User: The target is tail completion protein gp17 from Pigmentiphaga litoralis: MTIEKDILTTLTAGLGAFVGDRVFVDGAPAGTQTPYVVFTQVGGATFGFLESKAPDKKNGRFQVNAWADTRLAVAPIGRLIEDVLVESPALRATVLTGVSSANNDGVDLHGTQQDFSIWFAS

The starting design is a 70-residue minibinder: QPSSREERRERLRALRRQIRRLERFIEQVNREGDDDDDDEEDRRAPRRLVDAARGFAARLRRLLRRLRSQ

Co-folded model of the target and the binder:
């Protein structure tokens, strides 16, 4: 699970002033204090090379959400997530979508959503 | 030794990037908070975020100065 650790480390370092250690893979525990960040792999592909060797890198599509009590609080966090991931020398994430609103039906939280392409060693 | 110097340069670049990101964050939150349609309750969380960002940027600026003086 090294890529998830790398993403977790990168987001915690860039956003820790706002979210502390509340960066989660796949889902946050019930009752987690806002603001917090969740990411999950929603896709990815393994590429073959023309040579007979297997590729030494994999591509993953990662969906990243931020959650907060108000739109005014969550929107700048969503934009900061993009900068943190894209500017990371370790991840060098590529943006796949713009930052969009996310809803959490049945819970009064405001969210952002954005997908990234990240290459990592398998 | 080139790899040791490159590690130091990368650390300095990382700090500068993070400080710049925090400065942009503060500017964006302040710009959006100037919208007069928001009530006071909606503005408390963004204000706390700005205060946290300012504190963090100040700590990073101090670290940057220490690393540059070594």
């Amino acid at each position: 699970m090294t890529i998830e650790k790398d993403i977790l480390t990168t987001l915690t370092a860039g956003l820790g002033a706002f979210v502390g250690d509340r960066v989660f893979v796949d889902g946050a525990p019930a009752g987690t204090q806002t603001p917090y960040v969740v990411f999950t792999q929603v896709g990815g592909a393994t590429f073959g090379f023309l040579e007979s060797k297997a590729p030494d890198k994999k591509n993953g599509r990662f969906q990243v959400n931020a959650w907060a009590d108000t739109r005014l609080a969550v929107a700048p966090i969503g934009r900061l997530i993009e900068d943190v991931l894209v500017e990371s020398p370790a991840l060098r994430a590529t943006v796949l979508t713009g930052v969009s609103s996310a809803n959490n039906d049945g819970v009064d939280l405001h969210g952002t959503q954005q997908d990234f392409s990240i290459w990592f060693a398998s | 030794q080139p790899s040791s110097r490159e590690e130091r340069r990368e650390r300095l670049r990382a700090l500068r990037r993070q400080i710049r990101r925090l400065e942009r964050f503060i500017e964006q939150v302040n710009r959006e908070g100037d919208d007069d349609d928001d009530d006071e309750e909606d503005r408390r969380a963004p204000r706390r975020l700005v205060d946290a960002a300012r504190g963090f940027a100040a700590r990073l600026r101090r670290l940057l100065r220490r690393l540059r003086s070594q």

How does it sit on the target?

Advisor: All structures and shifts in binding here come from prediction, not measurement. Two binder helices cover a largely helical patch. In the first, Phe25 rests against the target's Phe18, Pro76, Ile77 and Leu80, flanked by Leu22 and Val29. Binder Arg21 and Arg24 face the target's acidic Asp83 and Glu87, while Glu32 pairs with target Arg79. The second helix adds nonpolar contacts through Pro46, Leu49, Ala53 and Phe56.

User: What happens if the binder's Glu32 goes to Ile, Asp38 to Thr and Ala52 to Met?

Advisor: Computed binding stays about level, so the start remains the running best. Ile32 trades the salt bridge to target Arg79 for contact with Leu72 and Pro76. Thr38, in the binder's loop, grazes target Leu72, and Met52 leans on target Phe18, while binder Gln18 loses a hydrogen bond. The new packing may offset the polar losses.

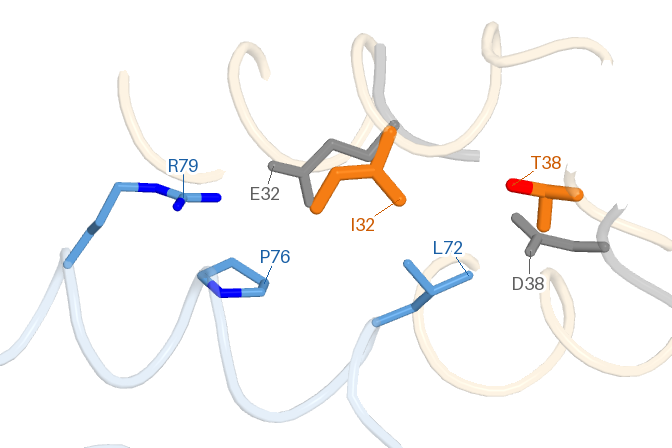
Glu32 to Ile and Asp38 to Thr near target Leu72, Pro76 and Arg79, with old side chains gray, new ones orange and target residues blue. The close-ups each come from a single predicted structure, whose polar contacts are dashed; a bond that most other predictions lack is treated as absent in the text.

User: And Pro46 to His with Ala53 to Asn?

Advisor: This step is predicted to weaken binding greatly. Pro46 and Ala53 meet target Leu72 and Phe18 respectively, and larger, polar replacements may suit those greasy spots poorly. The variant cannot be placed reliably, so its contacts are unknown.

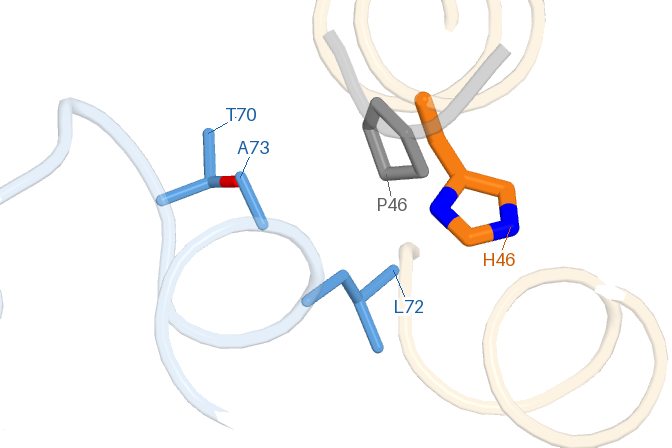
Pro46 to His, overlaid on the earlier pose beside target Thr70, Leu72 and Ala73.

User: What about Arg21 to Gln and Pro46 to Ala?

Advisor: The pair is predicted to boost binding greatly and becomes the running best. Gln21 gives up arginine's salt bridge but hydrogen-bonds to target Glu87 and the backbone of Asp83, still lying against Val84. Ala46 leaves target Leu72, which binder Asp42 now meets, and binder Arg17 reaches target Glu87. The shorter amide may fit more neatly, and removing proline may steady the second helix, but neither effect is isolated.

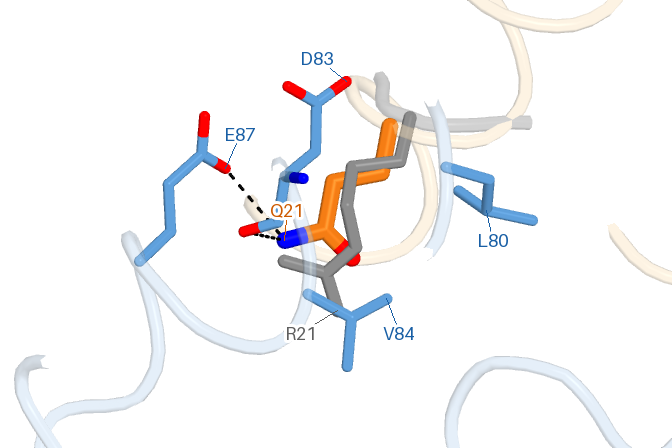
Arg21 to Gln among target Leu80, Asp83, Val84 and Glu87.

User: How about Gln21 to Glu, Q28's glutamine to Ala and Asp42 to Trp?

Advisor: Computed binding goes down sharply, with no dependable placement. Glu21 would bring negative charge to target Asp83 and Glu87, a plausible source of repulsion. Trimming Gln28 beside target Arg79, or crowding Thr70 and Leu72 with tryptophan, could also contribute.

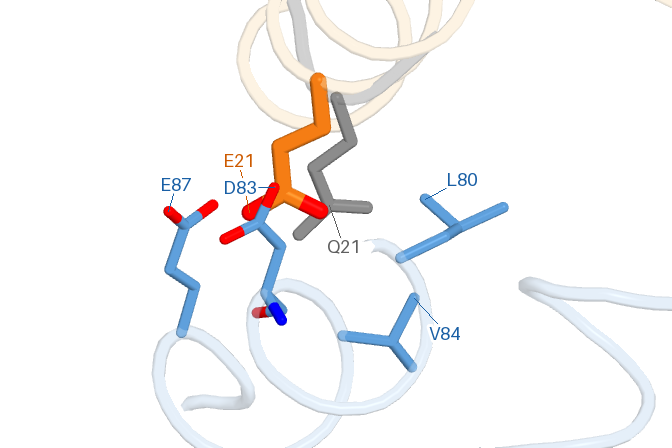
Gln21 to Glu, overlaid on the earlier pose near target Asp83 and Glu87.

User: Gln21 to Tyr, Val29 to Met and Ala52 to Phe?

Advisor: These come out far behind in the prediction, and the binder's position is uncertain. All three add bulk where contact already exists: Gln21 at target Asp83 and Glu87, Val29 at target Pro76, and Ala52 at target Phe18. Overcrowding is one possible reason.

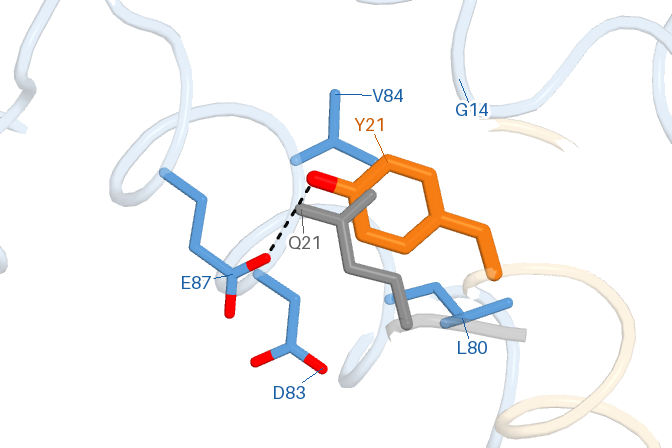
Gln21 to Tyr beside target Leu80, Asp83, Val84 and Glu87.

User: What do Gln28 to Ser, Glu32 to Asp and Leu67 to Val do?

Advisor: They are predicted to strengthen binding, and all three carry forward. In the preceding design, Gln28 simply rests on target Arg79 and Glu32 no longer pairs with it. Now Ser28 hydrogen-bonds to that arginine and Asp32 forms a salt bridge, while binder Asp42 gains a hydrogen bond to target Thr70. Position 67 stays off the interface. Better polar pairing may explain the gain, though no substitution can take sole credit.

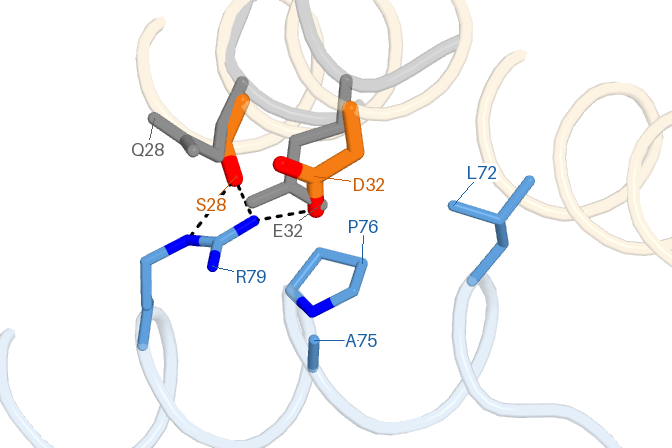
Glu32 to Asp and Gln28 to Ser near target Pro76 and Arg79.

User: Then Gln21 to Asn, Phe25 to Arg and Asp38 to Ile?

Advisor: This step is predicted to be very harmful, and it yields no trustworthy complex. Arg25 would put a charge into the hydrophobic patch that Phe25 covers. Asn21 may be too short for glutamine's hydrogen bonds, and Ile38 cannot keep the salt bridge Asp38 now makes with target Arg71.

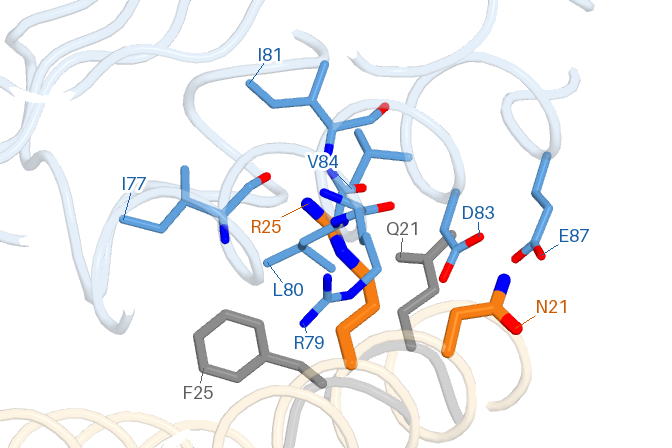
Phe25 to Arg and Gln21 to Asn, overlaid on the earlier pose near target Ile77, Leu80, Asp83 and Glu87.

User: What of Asp42 to Glu with Leu49 to Ala?

Advisor: Computed binding goes down steeply, leaving the new contacts unclear. Asp42 hydrogen-bonds to target Thr70 and the backbone of Leu72, an arrangement an extra carbon could upset. Alanine probably also loses much of Leu49's contact with target Phe18 and Ala73.

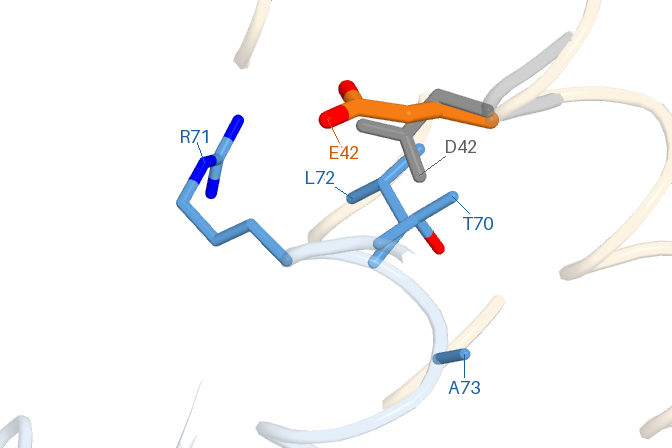
Asp42 to Glu, overlaid on the earlier pose by target Thr70 through Ala73.

User: Arg17 to Lys, Leu22 to Ile and Arg24 to Thr?

Advisor: Together they are predicted to diminish binding greatly. With no reliable structure, one suspect is the loss of Arg24's salt bridges to target Asp83 and Glu87. Reshaping Leu22 against target Phe18, or Arg17 against target Glu87 and Pro89, may matter too.

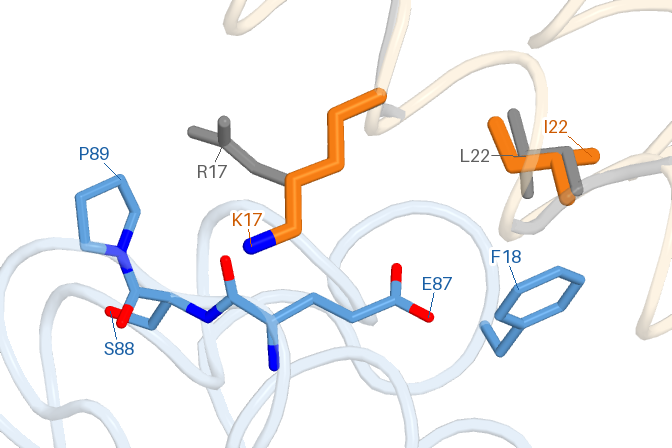
Arg17 to Lys and Leu22 to Ile, overlaid on the earlier pose near target Phe18, Glu87 and Pro89.

User: How do Arg17 to Tyr, Phe25 to Pro and Ala53 to Trp fare?

Advisor: They come out far behind in the prediction, without a settled position. Proline removes the central aromatic ring and probably distorts the first helix. Trp53 may crowd target Phe18, and Tyr17 removes a positive charge beside target Glu87.

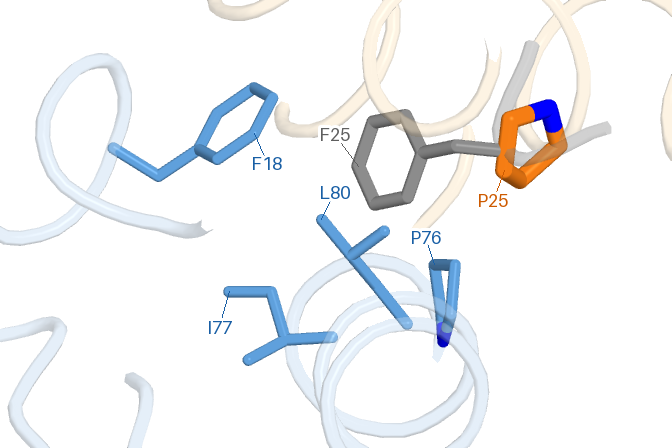
Phe25 to Pro, overlaid on the earlier pose against target Phe18, Pro76, Ile77 and Leu80.

User: And Arg17 to Phe with Ala45 to Tyr?

Advisor: The pair is predicted to weaken binding severely, and no convincing placement emerges. A rigid ring may suit target Glu87 less than flexible, positive Arg17 does. Ala45 only brushes target Thr70 and Ala73, but tyrosine could be too large for the gap.

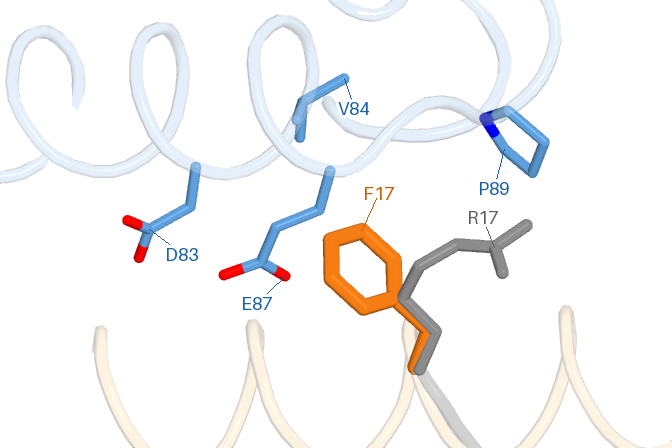
Arg17 to Phe, overlaid on the earlier pose near target Glu87 and Pro89.

User: What about Arg17 to Thr, Phe25 to Trp and Asp42 to Val?

Advisor: Computed binding goes far down, and the geometry is unresolved. Tryptophan is aromatic but may overfill Phe25's site. Val42 cannot make aspartate's side-chain hydrogen bonds near target Thr70, and Thr17 may fall short of target Pro89.

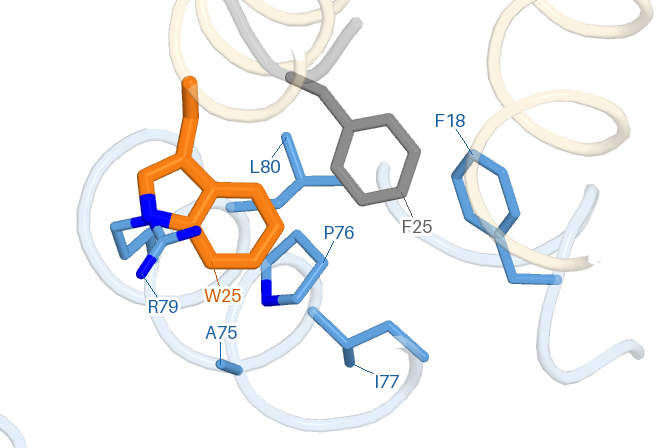
Phe25 to Trp, overlaid on the earlier pose among target Phe18, Pro76, Ile77 and Leu80.

User: Ala53 to Trp and Phe56 to Thr?

Advisor: This combination is predicted to be very harmful, with no credible docking. Ala53 sits directly against target Phe18, so tryptophan could push the second helix away. Thr56 also removes the ring lying on target Ala17, and the two effects cannot be separated.

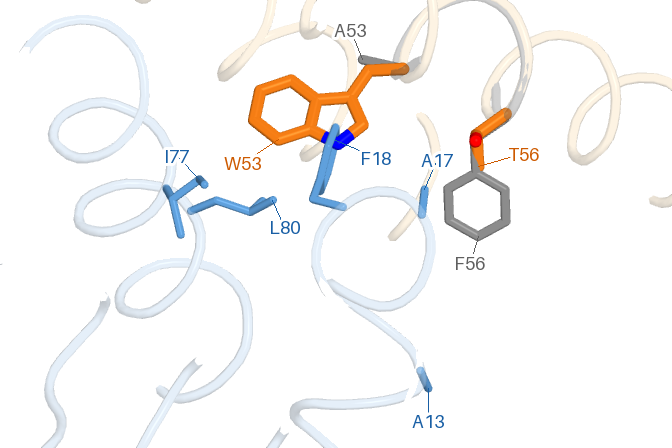
Ala53 to Trp and Phe56 to Thr, overlaid on the earlier pose by target Ala17 and Phe18.

User: What happens with Gly33 to Ala, Ala45 to Ile and Phe56 to Glu?

Advisor: Computed binding goes up, making this the running best. Ile45 nestles against target Thr70, Leu72 and Ala73, where alanine hardly reaches. Ala33 still skims target Leu72, and Glu56 keeps the contact with target Ala17. Binder Asp42 lets go of target Thr70, and Asp38 of target Leu72. Isoleucine's added packing plausibly outweighs these losses, though its companions may help.

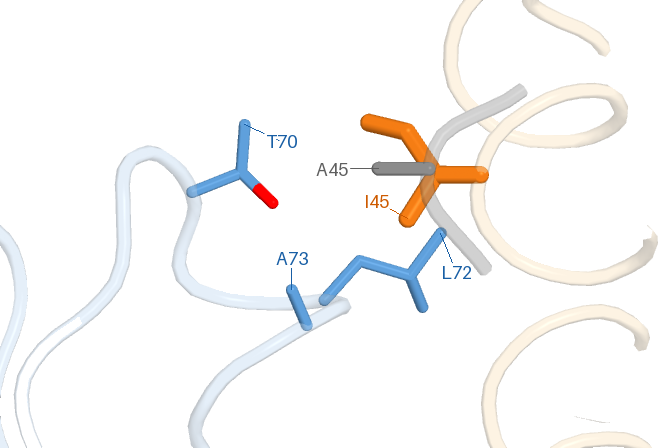
Ala45 to Ile beside target Thr70, Leu72 and Ala73.

User: And Asp36 to Ile, Asp37 to Gly and Glu41 to Asp?

Advisor: They are predicted to be harmless but offer no clear gain, so they are not kept. In the loop, Ile36 meets target Leu72 more fully than aspartate does, while positions 37 and 41 make no lasting contact. The contacts do not explain why the extra packing brings nothing.

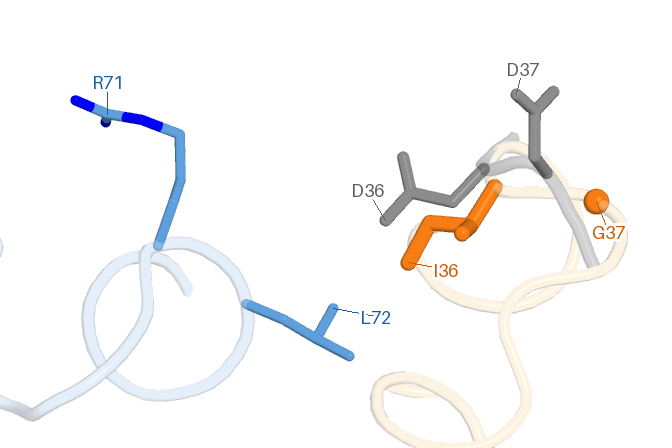
Asp36 to Ile and Asp37 to Gly near target Arg71 and Leu72.

User: Arg43 to Asp with Arg68 to Gln?

Advisor: Predicted binding is essentially unchanged, and the running best stands. Neither second-helix position engages the target steadily before or after, which may be why even a charge reversal is tolerated.

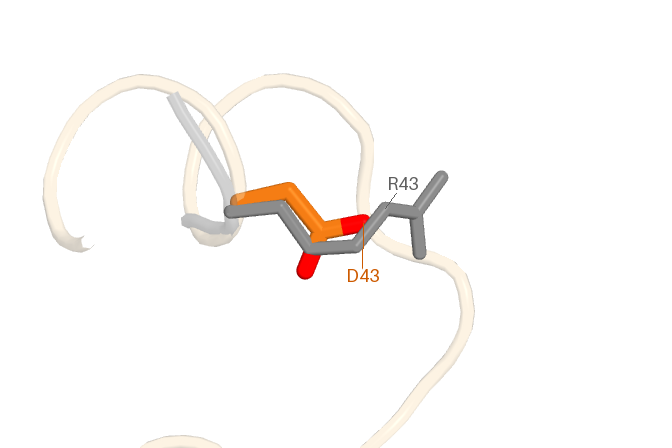
Arg43 to Asp, with no target residue near enough to draw.

User: How about Leu22 to Val, Leu49 to Ala and Ala53 to Gly?

Advisor: This step comes out far behind in the prediction, and the binder sits differently. Leu22 and Ala53 normally meet target Phe18, and Leu49 target Ala73. Instead, Val22 lies on target Trp119, which Gly53 grazes, and Ala49 brushes target Leu96. Shrinking all three probably removes too much of the surface that matches the original site.

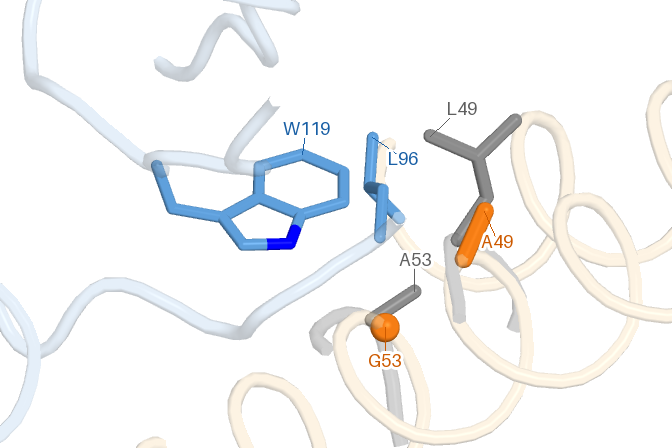
Leu49 to Ala and Ala53 to Gly near target Leu96 and Trp119, with the old binder overlaid on the new pose.

User: What do Arg17 to Ser, Phe25 to Ser and Leu49 to Met do?

Advisor: They are predicted to diminish binding sharply, leaving no reliable arrangement. Small, polar Ser25 probably cannot cover the hydrophobic patch as phenylalanine does. Ser17 may also lose target Glu87 and Pro89, while Met49 changes the shape facing target Ala73.

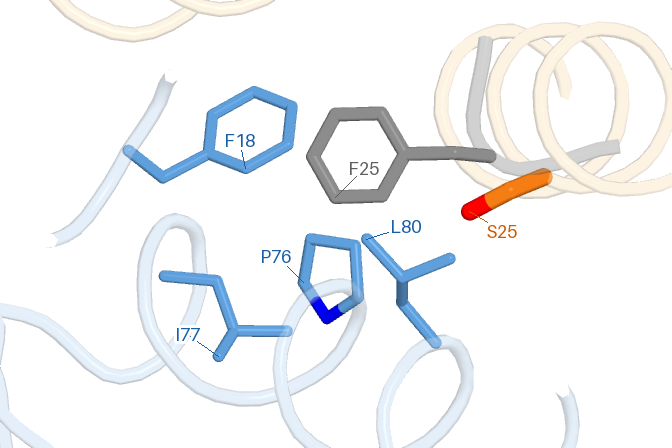
Phe25 to Ser, overlaid on the earlier pose near target Phe18, Pro76, Ile77 and Leu80.

User: And Phe25 to Ser with Ala52 to Glu?

Advisor: Computed binding again goes down steeply, and the new contacts cannot be assigned. Losing the ring is a likely cause, but Glu52 also brings a charge to where alanine touches target Phe18.

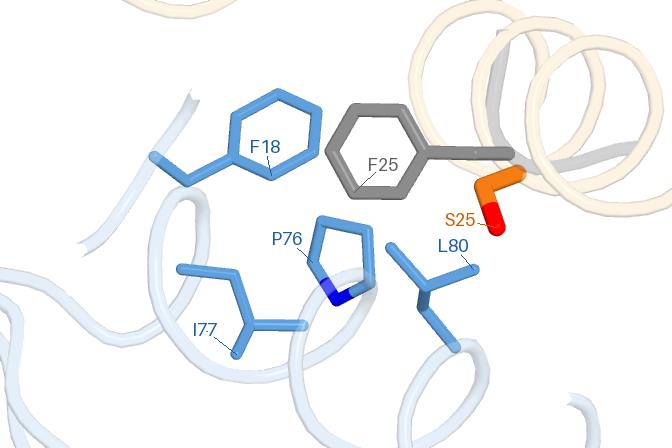
Phe25 to Ser in this variant, overlaid on the earlier pose by target Phe18, Pro76, Ile77 and Leu80.

User: Which design is best overall?

Advisor: It combines Arg21 to Gln, Gln28 to Ser, Glu32 to Asp, Gly33 to Ala, Ala45 to Ile, Pro46 to Ala, Phe56 to Glu and Leu67 to Val. It comes out far ahead of the start in the prediction, with a confidently modelled interface.

Its sequence is: QPSSREERRERLRALRRQIRQLERFIESVNRDADDDDDDEEDRRIARRLVDAARGEAARLRRLLRRVRSQ

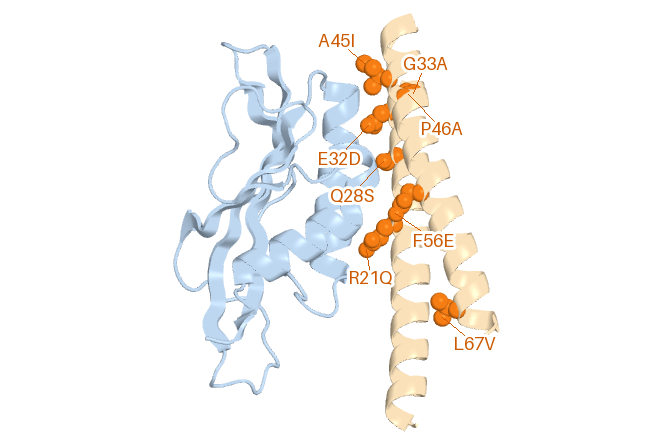
The whole final complex, with the target pale blue, the binder pale orange and side chains that differ from the start as orange spheres.

User: So what does this target want from a binder?

Advisor: The predictions favor a hydrophobic center with matched polar edges, though every step combines substitutions, so individual preferences are inferred. At the center, Phe25 covers target Phe18, Pro76, Ile77 and Leu80, supported by Leu22, Val29 and small alanines at 52 and 53. Aliphatic Ile45 and Leu49 cover the area around target Ala73.

At the edges, they favor neutral, hydrogen-bonding Gln21 and positive Arg24 facing target Asp83 and Glu87, long Arg17 by target Pro89, and acidic Asp32 opposite target Arg79, although binder Arg31 leaves a like charge near that arginine. Position 56 need not be aromatic.

They disfavor combinations that replace Phe25, shrink the interface leucines, enlarge Ala53, remove Arg17 or Arg24, or put an acid or a ring at position 21.